Scientist: The surface this antibody Fv covers on diamine N-acetyltransferase is mostly helical, mixing acidic, aromatic and basic side chains, with a little adjoining loop and strand.

The target is: MPLAKKRSRTASSKAAAAAPAGKAAAARGQRIRPVEAEDLDQVIAIDTEITGIEKVDYWYELFHRYGLRSNQQRLFLVAEDEGVLQGYIIGEVRDWEFGSPPCGWVFGINVRPETREGGIGSKLLDAICVGFKRAGVTKVRTMLARDNGLIMSFFRSQGMMAAPFIALERDLD

The starting binder is: VH: QVQLVQSGAEVKKPGASVKVSCKAFGYTFTDYLMHWVRQAPGQGLEWVGWIILKVGYAKYAQKFQGRVTMTRDTSISTAYMELSRLRSDDTAVYYCARELIVGGASALDVWGQGTMVTVSS VL: DIQMTQSPSSVSASVGDRVTIACRASQDVEDNLNWYQQRPGKAPQLLIYAADNLQSGVPSRFSGSGSGTDFTLTINSLQPEDFATYYCQQHEYGPLTFGGGTKLEIK

Co-folded model of the target and the binder:
Amino acid sequence: MPLAKKRSRTASSKAAAAAPAGKAAAARGQRIRPVEAEDLDQVIAIDTEITGIEKVDYWYELFHRYGLRSNQQRLFLVAEDEGVLQGYIIGEVRDWEFGSPPCGWVFGINVRPETREGGIGSKLLDAICVGFKRAGVTKVRTMLARDNGLIMSFFRSQGMMAAPFIALERDLD
Amino acid sequence: QVQLVQSGAEVKKPGASVKVSCKAFGYTFTDYLMHWVRQAPGQGLEWVGWIILKVGYAKYAQKFQGRVTMTRDTSISTAYMELSRLRSDDTAVYYCARELIVGGASALDVWGQGTMVTVSS
Amino acid sequence: DIQMTQSPSSVSASVGDRVTIACRASQDVEDNLNWYQQRPGKAPQLLIYAADNLQSGVPSRFSGSGSGTDFTLTINSLQPEDFATYYCQQHEYGPLTFGGGTKLEIK
């Protein structure tokens, strides 16, 4: 049986989204950074525009867990340009699921429709992969709808390929 | 010194509302979340909800949804909880508590002294 | 919602005794389990966070252990000030929930 996970704890009364150290002097333009509380209205707006469903409570709960309570195992990043969010990505390290070695799992990525051609998606994916590498994993995984050709083309362009797993589902009564 | 100081005890009749305040000292108020927890006489602790002080978003326990409102005034470092349509079973001590996050783990590290709210006819 | 079950609901013990208090979560909360002490007439105080980390200023006779669903608070060599009610609490998933409490009384 696998051993229980061991978590590294560091004392911080301000473990909310990390300050964007080392990027404060970057030229005007796109910036990838951890999510902050002030970003959530725009995150919700981006998701609502794409999905047609406004999920305010869902996003604030995700913000608490992946933004405020972020660590090397949980990441919630945004792409912004002078205060205007261009997109976001969210993921976590998953350990030994179904005997699979630890991997980075991306379970959310969206880019504003009007800025999709600017490479924002690849910048977000690259940034979260840097975080996954720091956590010591060597693979990133995700899941997408079979009929979403645009998102499939994006992930293929990023070097992602079919994994040796399949997704199964069953209705519950 | 880090502390939370709450408003004084309240006696209310059924159907009324109560607004409890919680003033923070010794730290940057908006850097933390604030929780509200209550305790009926002789009973355990019951979570009421939390608020992100920086932006004012609040989430409430389901049993209080529609009757509780959590707000804050950041200029005076004060959080508020208002409970409406009071009933006798709302009689309890109401605590504010600050959420500390360490390495992604969450705990309530600083508590106010509590505010007794008594609901009686 | 995750239900937290504490046992026993009360325990009588003498100064110097070793006491253990159990807490069970209805589903896996990993290590995000906290312990609080509440003395009569006082607000709760954080003792242990994330299953086994002692809060600053808490005496070393307190210790926590466990992960997943089963957790234990241990008090070695009870002191008079330890007679209080103890609560476990999780905030890993869904709403924050507390155990029902364990009252530690002097024998």

I use HC and LC for the binder's heavy and light chains, each numbered sequentially rather than by an antibody scheme.

Colleague: The structures and outcomes are all model predictions, and none has been tested experimentally.

Scientist: I'm thinking about HC L33V, where the leucine rests against target Leu68. Is it worth it?

Colleague: Probably, yes. A gain in binding is predicted. Valine only grazes target His64 and Leu68, the binder shifts, and LC Glu92 gains a salt bridge to target Arg74. The smaller side chain may let the surfaces settle together better. This candidate becomes the parent sequence, the one we build on and compare against.

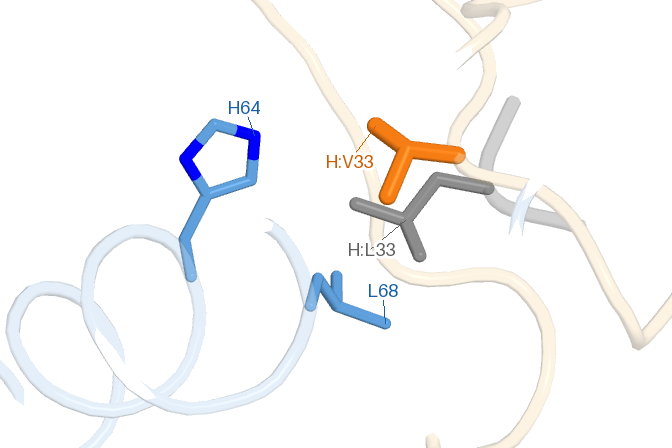
HC L33V beside target His64 and Leu68, with the old side chain gray, the new one orange and target residues blue. Here and below, any dashes link polar atoms that lie close in one sampled model; the description keeps to bonds found in a majority of the models.

Scientist: LC Asn32 just brushes target Arg69, and LC Gly94 has no lasting contact. How do N32D and G94Y together change affinity?

Colleague: They are predicted to raise it. LC Asp32 forms a salt bridge with target Arg69, and LC Tyr94 hydrogen-bonds to target His64. The binder moves, and LC Glu92 loses its bridges to target Arg69 and Arg74. The new bonds plausibly outweigh that, though I can't divide the credit. Both changes join the parent sequence.

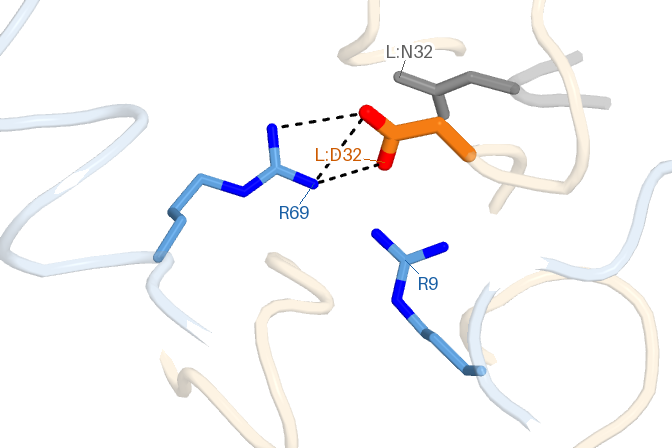
LC N32D with target Arg9 and Arg69.

Scientist: HC Tyr57 lies against target Val56 and Tyr60 and hydrogen-bonds to Asp57. Does Y57L strengthen or weaken the complex?

Colleague: It weakens it greatly in the prediction. No reliable binding arrangement emerges, so there are no new contacts to interpret. Perhaps branched leucine fits poorly where the flat ring lies.

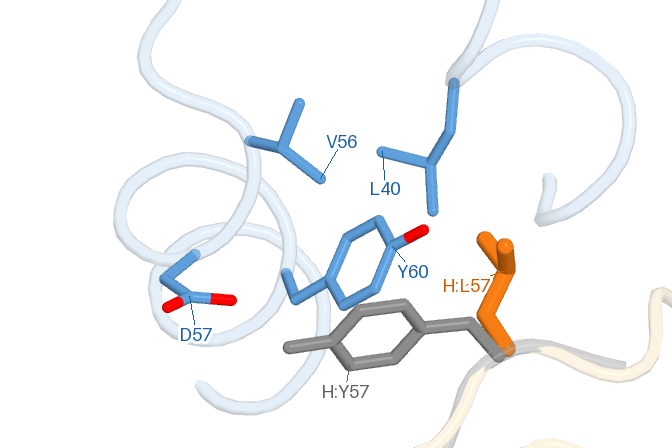
HC Y57L with target Leu40, Val56, Asp57 and Tyr60.

Scientist: Is HC G104D with LC D31Q worth making? The glycine's backbone hydrogen-bonds to target Arg69 and Arg74, while LC Asp31 touches target Arg7 and pairs with Arg9.

Colleague: Probably not; binding is predicted to fall sharply. HC Asp104 keeps the backbone bond to target Arg69, pairs with Arg9 and hydrogen-bonds to Asn71, but loses Arg74. LC Gln31 only skims target Lys6 and Arg9. The lost backbone bond or the lost LC charge could be responsible.

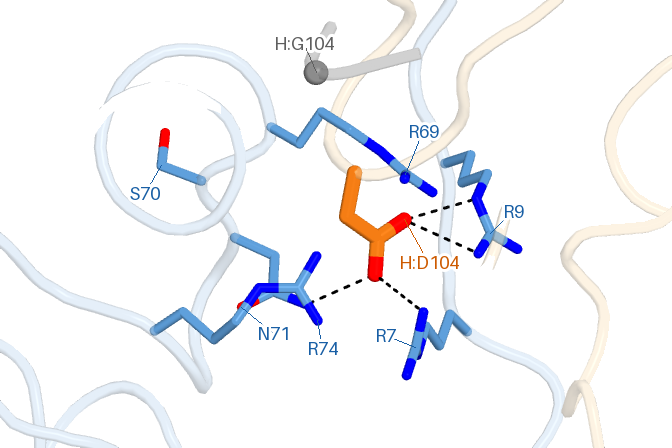
HC G104D among target Arg9, Arg69, Asn71 and Arg74.

Scientist: How does HC Y57L combined with LC E30L affect affinity? The tyrosine meets target Val56, Asp57 and Tyr60, and the glutamate has no stable partner in this parent sequence.

Colleague: A large drop is expected. The binder repositions, with HC Leu57 against target Asp57 and Glu61, and LC Leu30 against target Lys6. HC Ile52 leaves target Phe63, and HC Lys54 leaves target Ala37 and Glu38. Since Y57L alone does badly, it may be what displaces this HC loop.

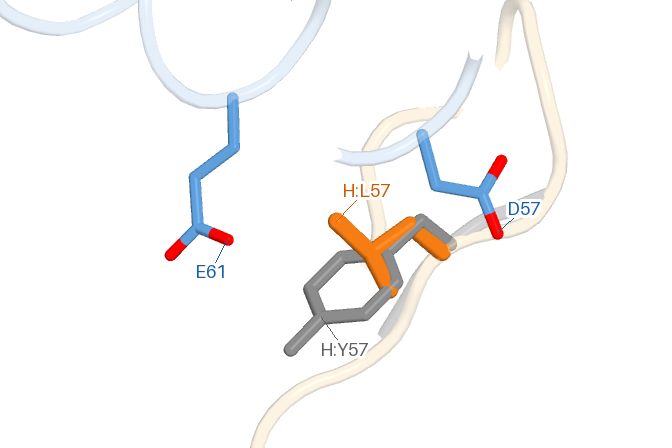
HC Y57L with target Asp57 and Glu61, the old binder overlaid on the new pose.

Scientist: HC Ile101 sits against target Leu68 and Arg69. Does I101T make the complex stronger or weaker?

Colleague: Much weaker, by the prediction. Threonine keeps target Arg69 but loses Leu68, which HC Ile52 now touches. In this parent sequence, the smaller, more polar side chain seems to give up hydrophobic contact without an adequate replacement.

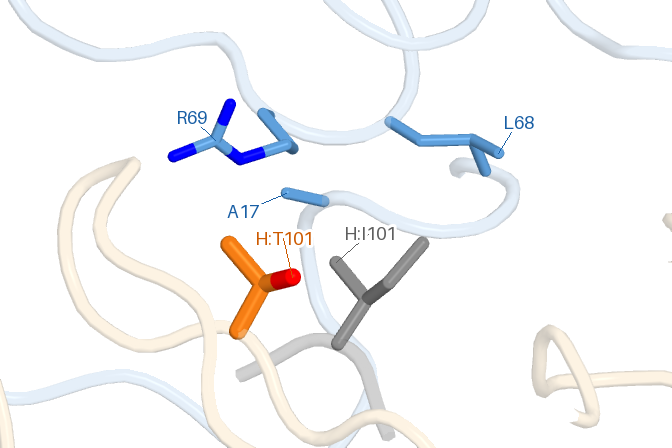
HC I101T with target Ala17, Leu68 and Arg69.

Scientist: What about HC Y57G, removing the side chain that meets target Val56, Asp57 and Tyr60? Worth it?

Colleague: Not for binding; little change is expected. Glycine hardly reaches target Tyr60, but the binder shifts so that HC Trp50 meets target Glu61 and HC Ile52 meets target Tyr60. Those neighbours may compensate. The ring therefore looks dispensable, and leucine's trouble is more likely its own shape. The parent sequence keeps tyrosine.

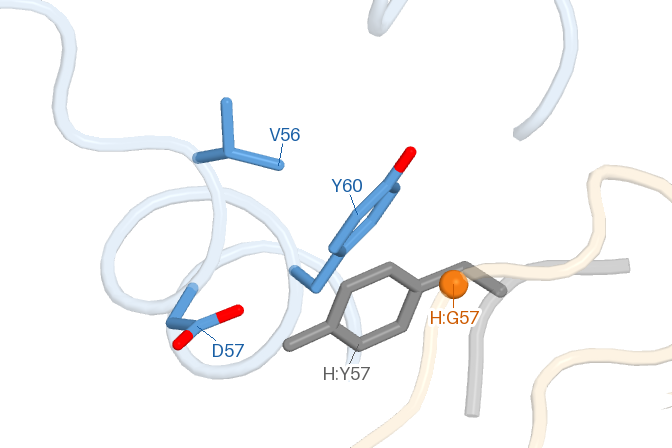
HC Y57G with target Val56, Asp57 and Tyr60.

Scientist: HC Val55 nestles against target Ala37 and Glu38. What does V55L do to affinity?

Colleague: It is predicted to lower it. Leucine retains target Ala37 but trades Glu38 for Tyr60 and Phe63. Meanwhile HC Ile52 loses target Phe63, and HC Lys54 stops leaning on target Glu38. The longer side chain may crowd its neighbours.

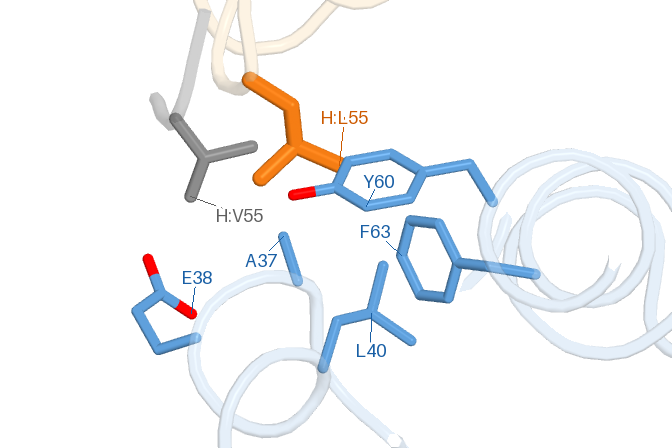
HC V55L with target Ala37, Glu38, Tyr60 and Phe63.

Scientist: Does HC V55T with LC Y49F strengthen or weaken the complex? That valine touches target Ala37 and Glu38, while the framework tyrosine has no consistent target contact.

Colleague: The modelled complex is far weaker. HC Thr55 holds only target Ala37, and LC Phe49 makes no lasting contact either. Threonine is about valine's size, so its polarity may be unwelcome, but an indirect framework effect is also possible.

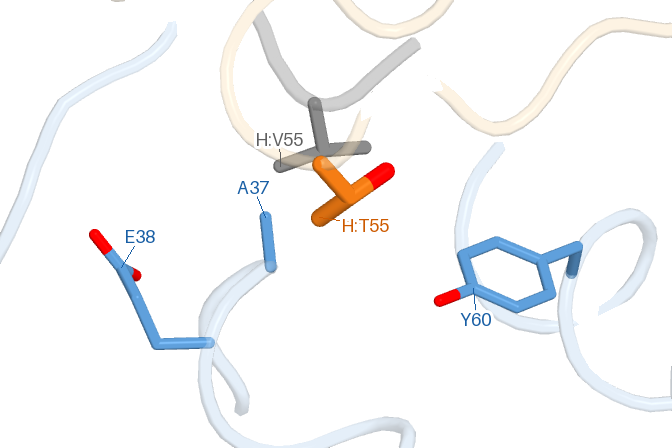
HC V55T with target Ala37, Glu38 and Tyr60.

Scientist: Would HC V55Y plus HC G103T be worthwhile? Besides the valine on target Ala37 and Glu38, it replaces a glycine that lightly touches target Arg9, Ser70 and Asn71.

Colleague: Probably not; predicted binding falls steeply. This candidate can't be placed on the target with confidence. Both changes add bulk, so crowding at either site is a reasonable guess.

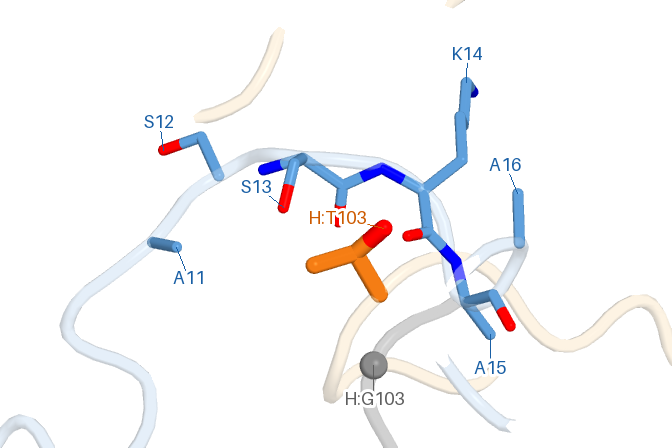
HC G103T near target Ala11 through Ala16, the candidate overlaid on the parent sequence's pose.

Scientist: LC Asp28 has no regular contact with the target. How does D28G change affinity?

Colleague: It is expected to leave it about the same. Glycine doesn't engage the target either, which suggests the position contributes little. The change isn't carried forward.

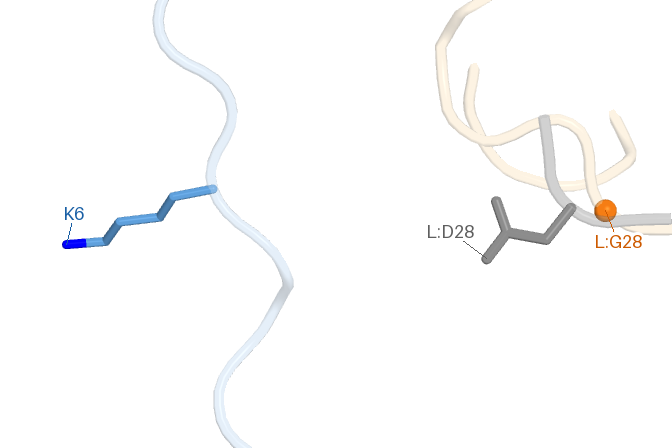
LC D28G with target Lys6.

Scientist: HC Glu99 touches and hydrogen-bonds to target His64, and LC His91 makes a backbone hydrogen bond to target Arg69. Do HC E99S and LC H91W strengthen or weaken the complex?

Colleague: They are predicted to weaken it severely, leaving no trustworthy pose. Serine may be too short to reach target His64, or tryptophan too large for its site; this candidate can't distinguish the two.

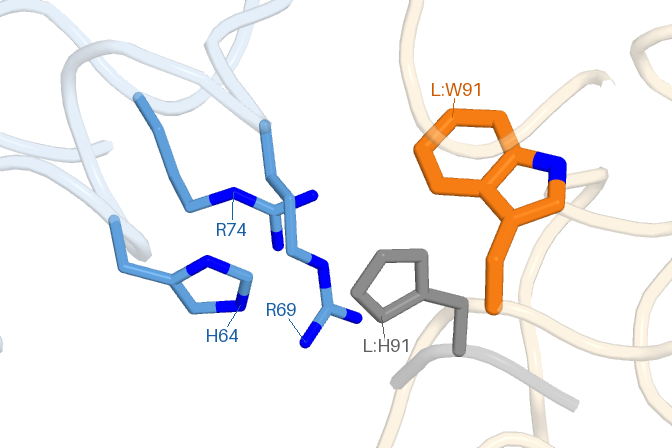
LC H91W with target His64, Arg69 and Arg74.

Scientist: I'm considering HC I52V with HC S106G. The isoleucine contacts target Phe63, and the serine target Arg69. Worth it?

Colleague: Probably not; a large loss of binding is predicted. The binder's placement is too uncertain to read contacts from. Trimming either side chain could remove support, and glycine might also loosen its loop.

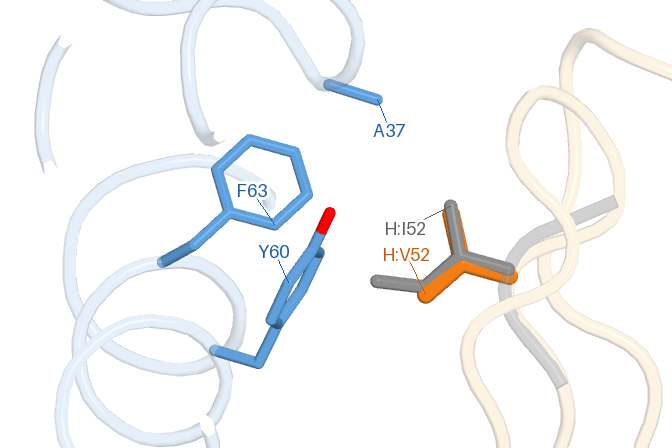
HC I52V with target Ala37, Tyr60 and Phe63.

Scientist: How do LC E30K and LC H91Y change affinity? The glutamate has no stable partner, and the histidine has that backbone bond to target Arg69.

Colleague: Predicted affinity rises. LC Tyr91 lies against target Arg69 in place of the backbone bond, while LC Lys30 remains unengaged. LC Glu92 regains a backbone hydrogen bond to target Arg65, and LC Asp31 loses its salt bridge to target Arg9. Aromatic rings often pair well with arginine, which may explain the gain, but the charge reversal could contribute too. Both changes enter the parent sequence.

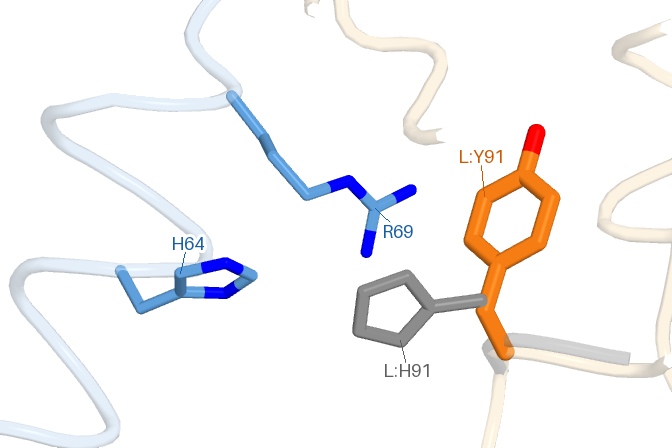
LC H91Y with target His64 and Arg69.

Scientist: HC Trp50 rests on target His64, and LC Asp32 pairs with target Arg69. Does HC W50Y with LC D32Q strengthen or weaken the complex?

Colleague: It weakens it in the model. HC Tyr50 still meets target His64, but LC Gln32 offers target Arg69 only a hydrogen bond. The binder shifts, bringing LC Lys30 near target Arg65, another positive charge. Losing the salt bridge is a plausible cause, though that repulsion or the smaller ring may also matter.

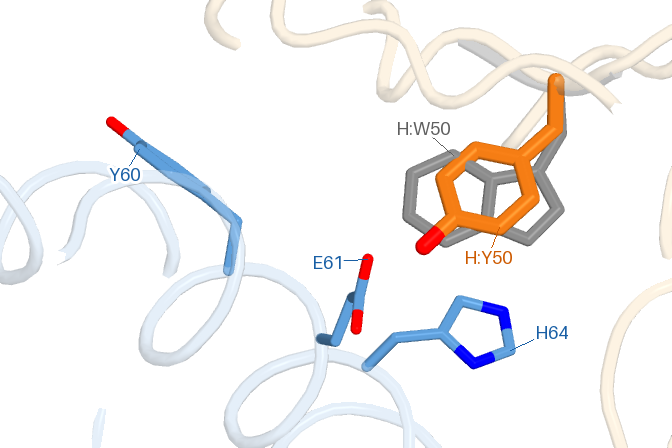
HC W50Y with target Tyr60, Glu61 and His64, the old binder overlaid on the new pose.

Scientist: Is HC I101T worth making in the current parent sequence? The isoleucine still touches target Leu68 and Arg69.

Colleague: Not for binding; no real change is expected. The pose adjusts, and threonine contacts target Arg69 while hydrogen-bonding to the backbone of Leu68. That bond, absent in the earlier I101T candidate, may offset the lost hydrophobic contact, so the cost seems to depend on the surrounding sequence. Isoleucine stays.

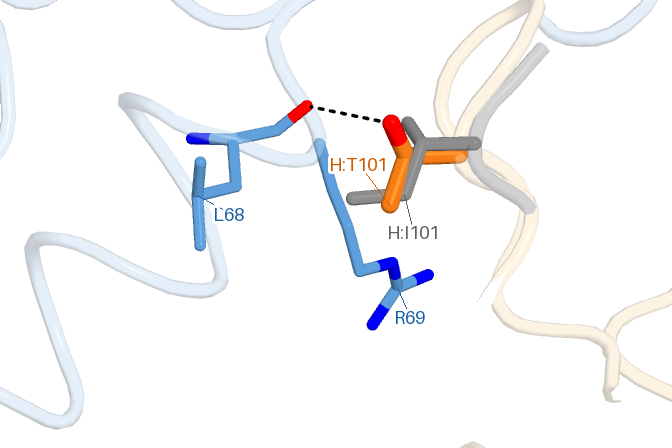
HC I101T with target Leu68 and Arg69, the old binder overlaid on the new pose.

Scientist: Which candidate ranks highest overall?

Colleague: The one carrying HC L33V with LC E30K, N32D, H91Y and G94Y. It is predicted to bind far better than the start, and its interface is modelled with confidence.

Its sequence is: VH: QVQLVQSGAEVKKPGASVKVSCKAFGYTFTDYVMHWVRQAPGQGLEWVGWIILKVGYAKYAQKFQGRVTMTRDTSISTAYMELSRLRSDDTAVYYCARELIVGGASALDVWGQGTMVTVSS VL: DIQMTQSPSSVSASVGDRVTIACRASQDVKDDLNWYQQRPGKAPQLLIYAADNLQSGVPSRFSGSGSGTDFTLTINSLQPEDFATYYCQQYEYYPLTFGGGTKLEIK

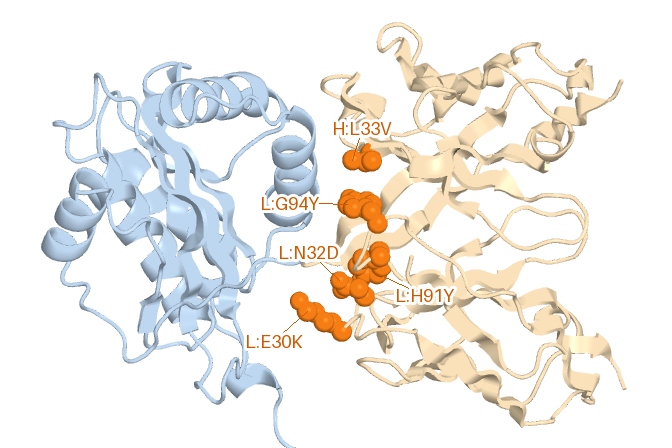
The whole final complex, with the target pale blue, the binder pale orange and side chains that differ from the start as orange spheres.

Scientist: So what does this target want from a binder?

Colleague: The predictions favor surrounding target Arg69 with an acid at LC 32, tyrosine at LC 91, isoleucine at HC 101 and glycine at HC 104, whose backbone also reaches target Arg74. They favor hydrogen bonds to target His64 from HC Glu99 and LC Tyr94, with HC Trp50 alongside and a compact valine at HC 33.

Around these, opposite charges pair up: HC Lys54 with target Glu38, HC Lys59 with target Glu61, and LC Glu92 with target Arg65. Modest hydrophobic side chains complete the fit, with HC Ile52 on target Phe63 and HC Val55 on target Ala37 and Glu38.

They argue against leucine at HC 55, and also at HC 57, where either tyrosine or glycine serves. Threonine at HC 101 is neutral at best. With less certainty, because these changes come in pairs, they also disfavor threonine or tyrosine at HC 55, tryptophan at LC 91, enlarging HC Gly103 or Gly104, trimming HC Trp50, Ile52, Glu99 or Ser106, and neutralizing LC Asp31 or Asp32.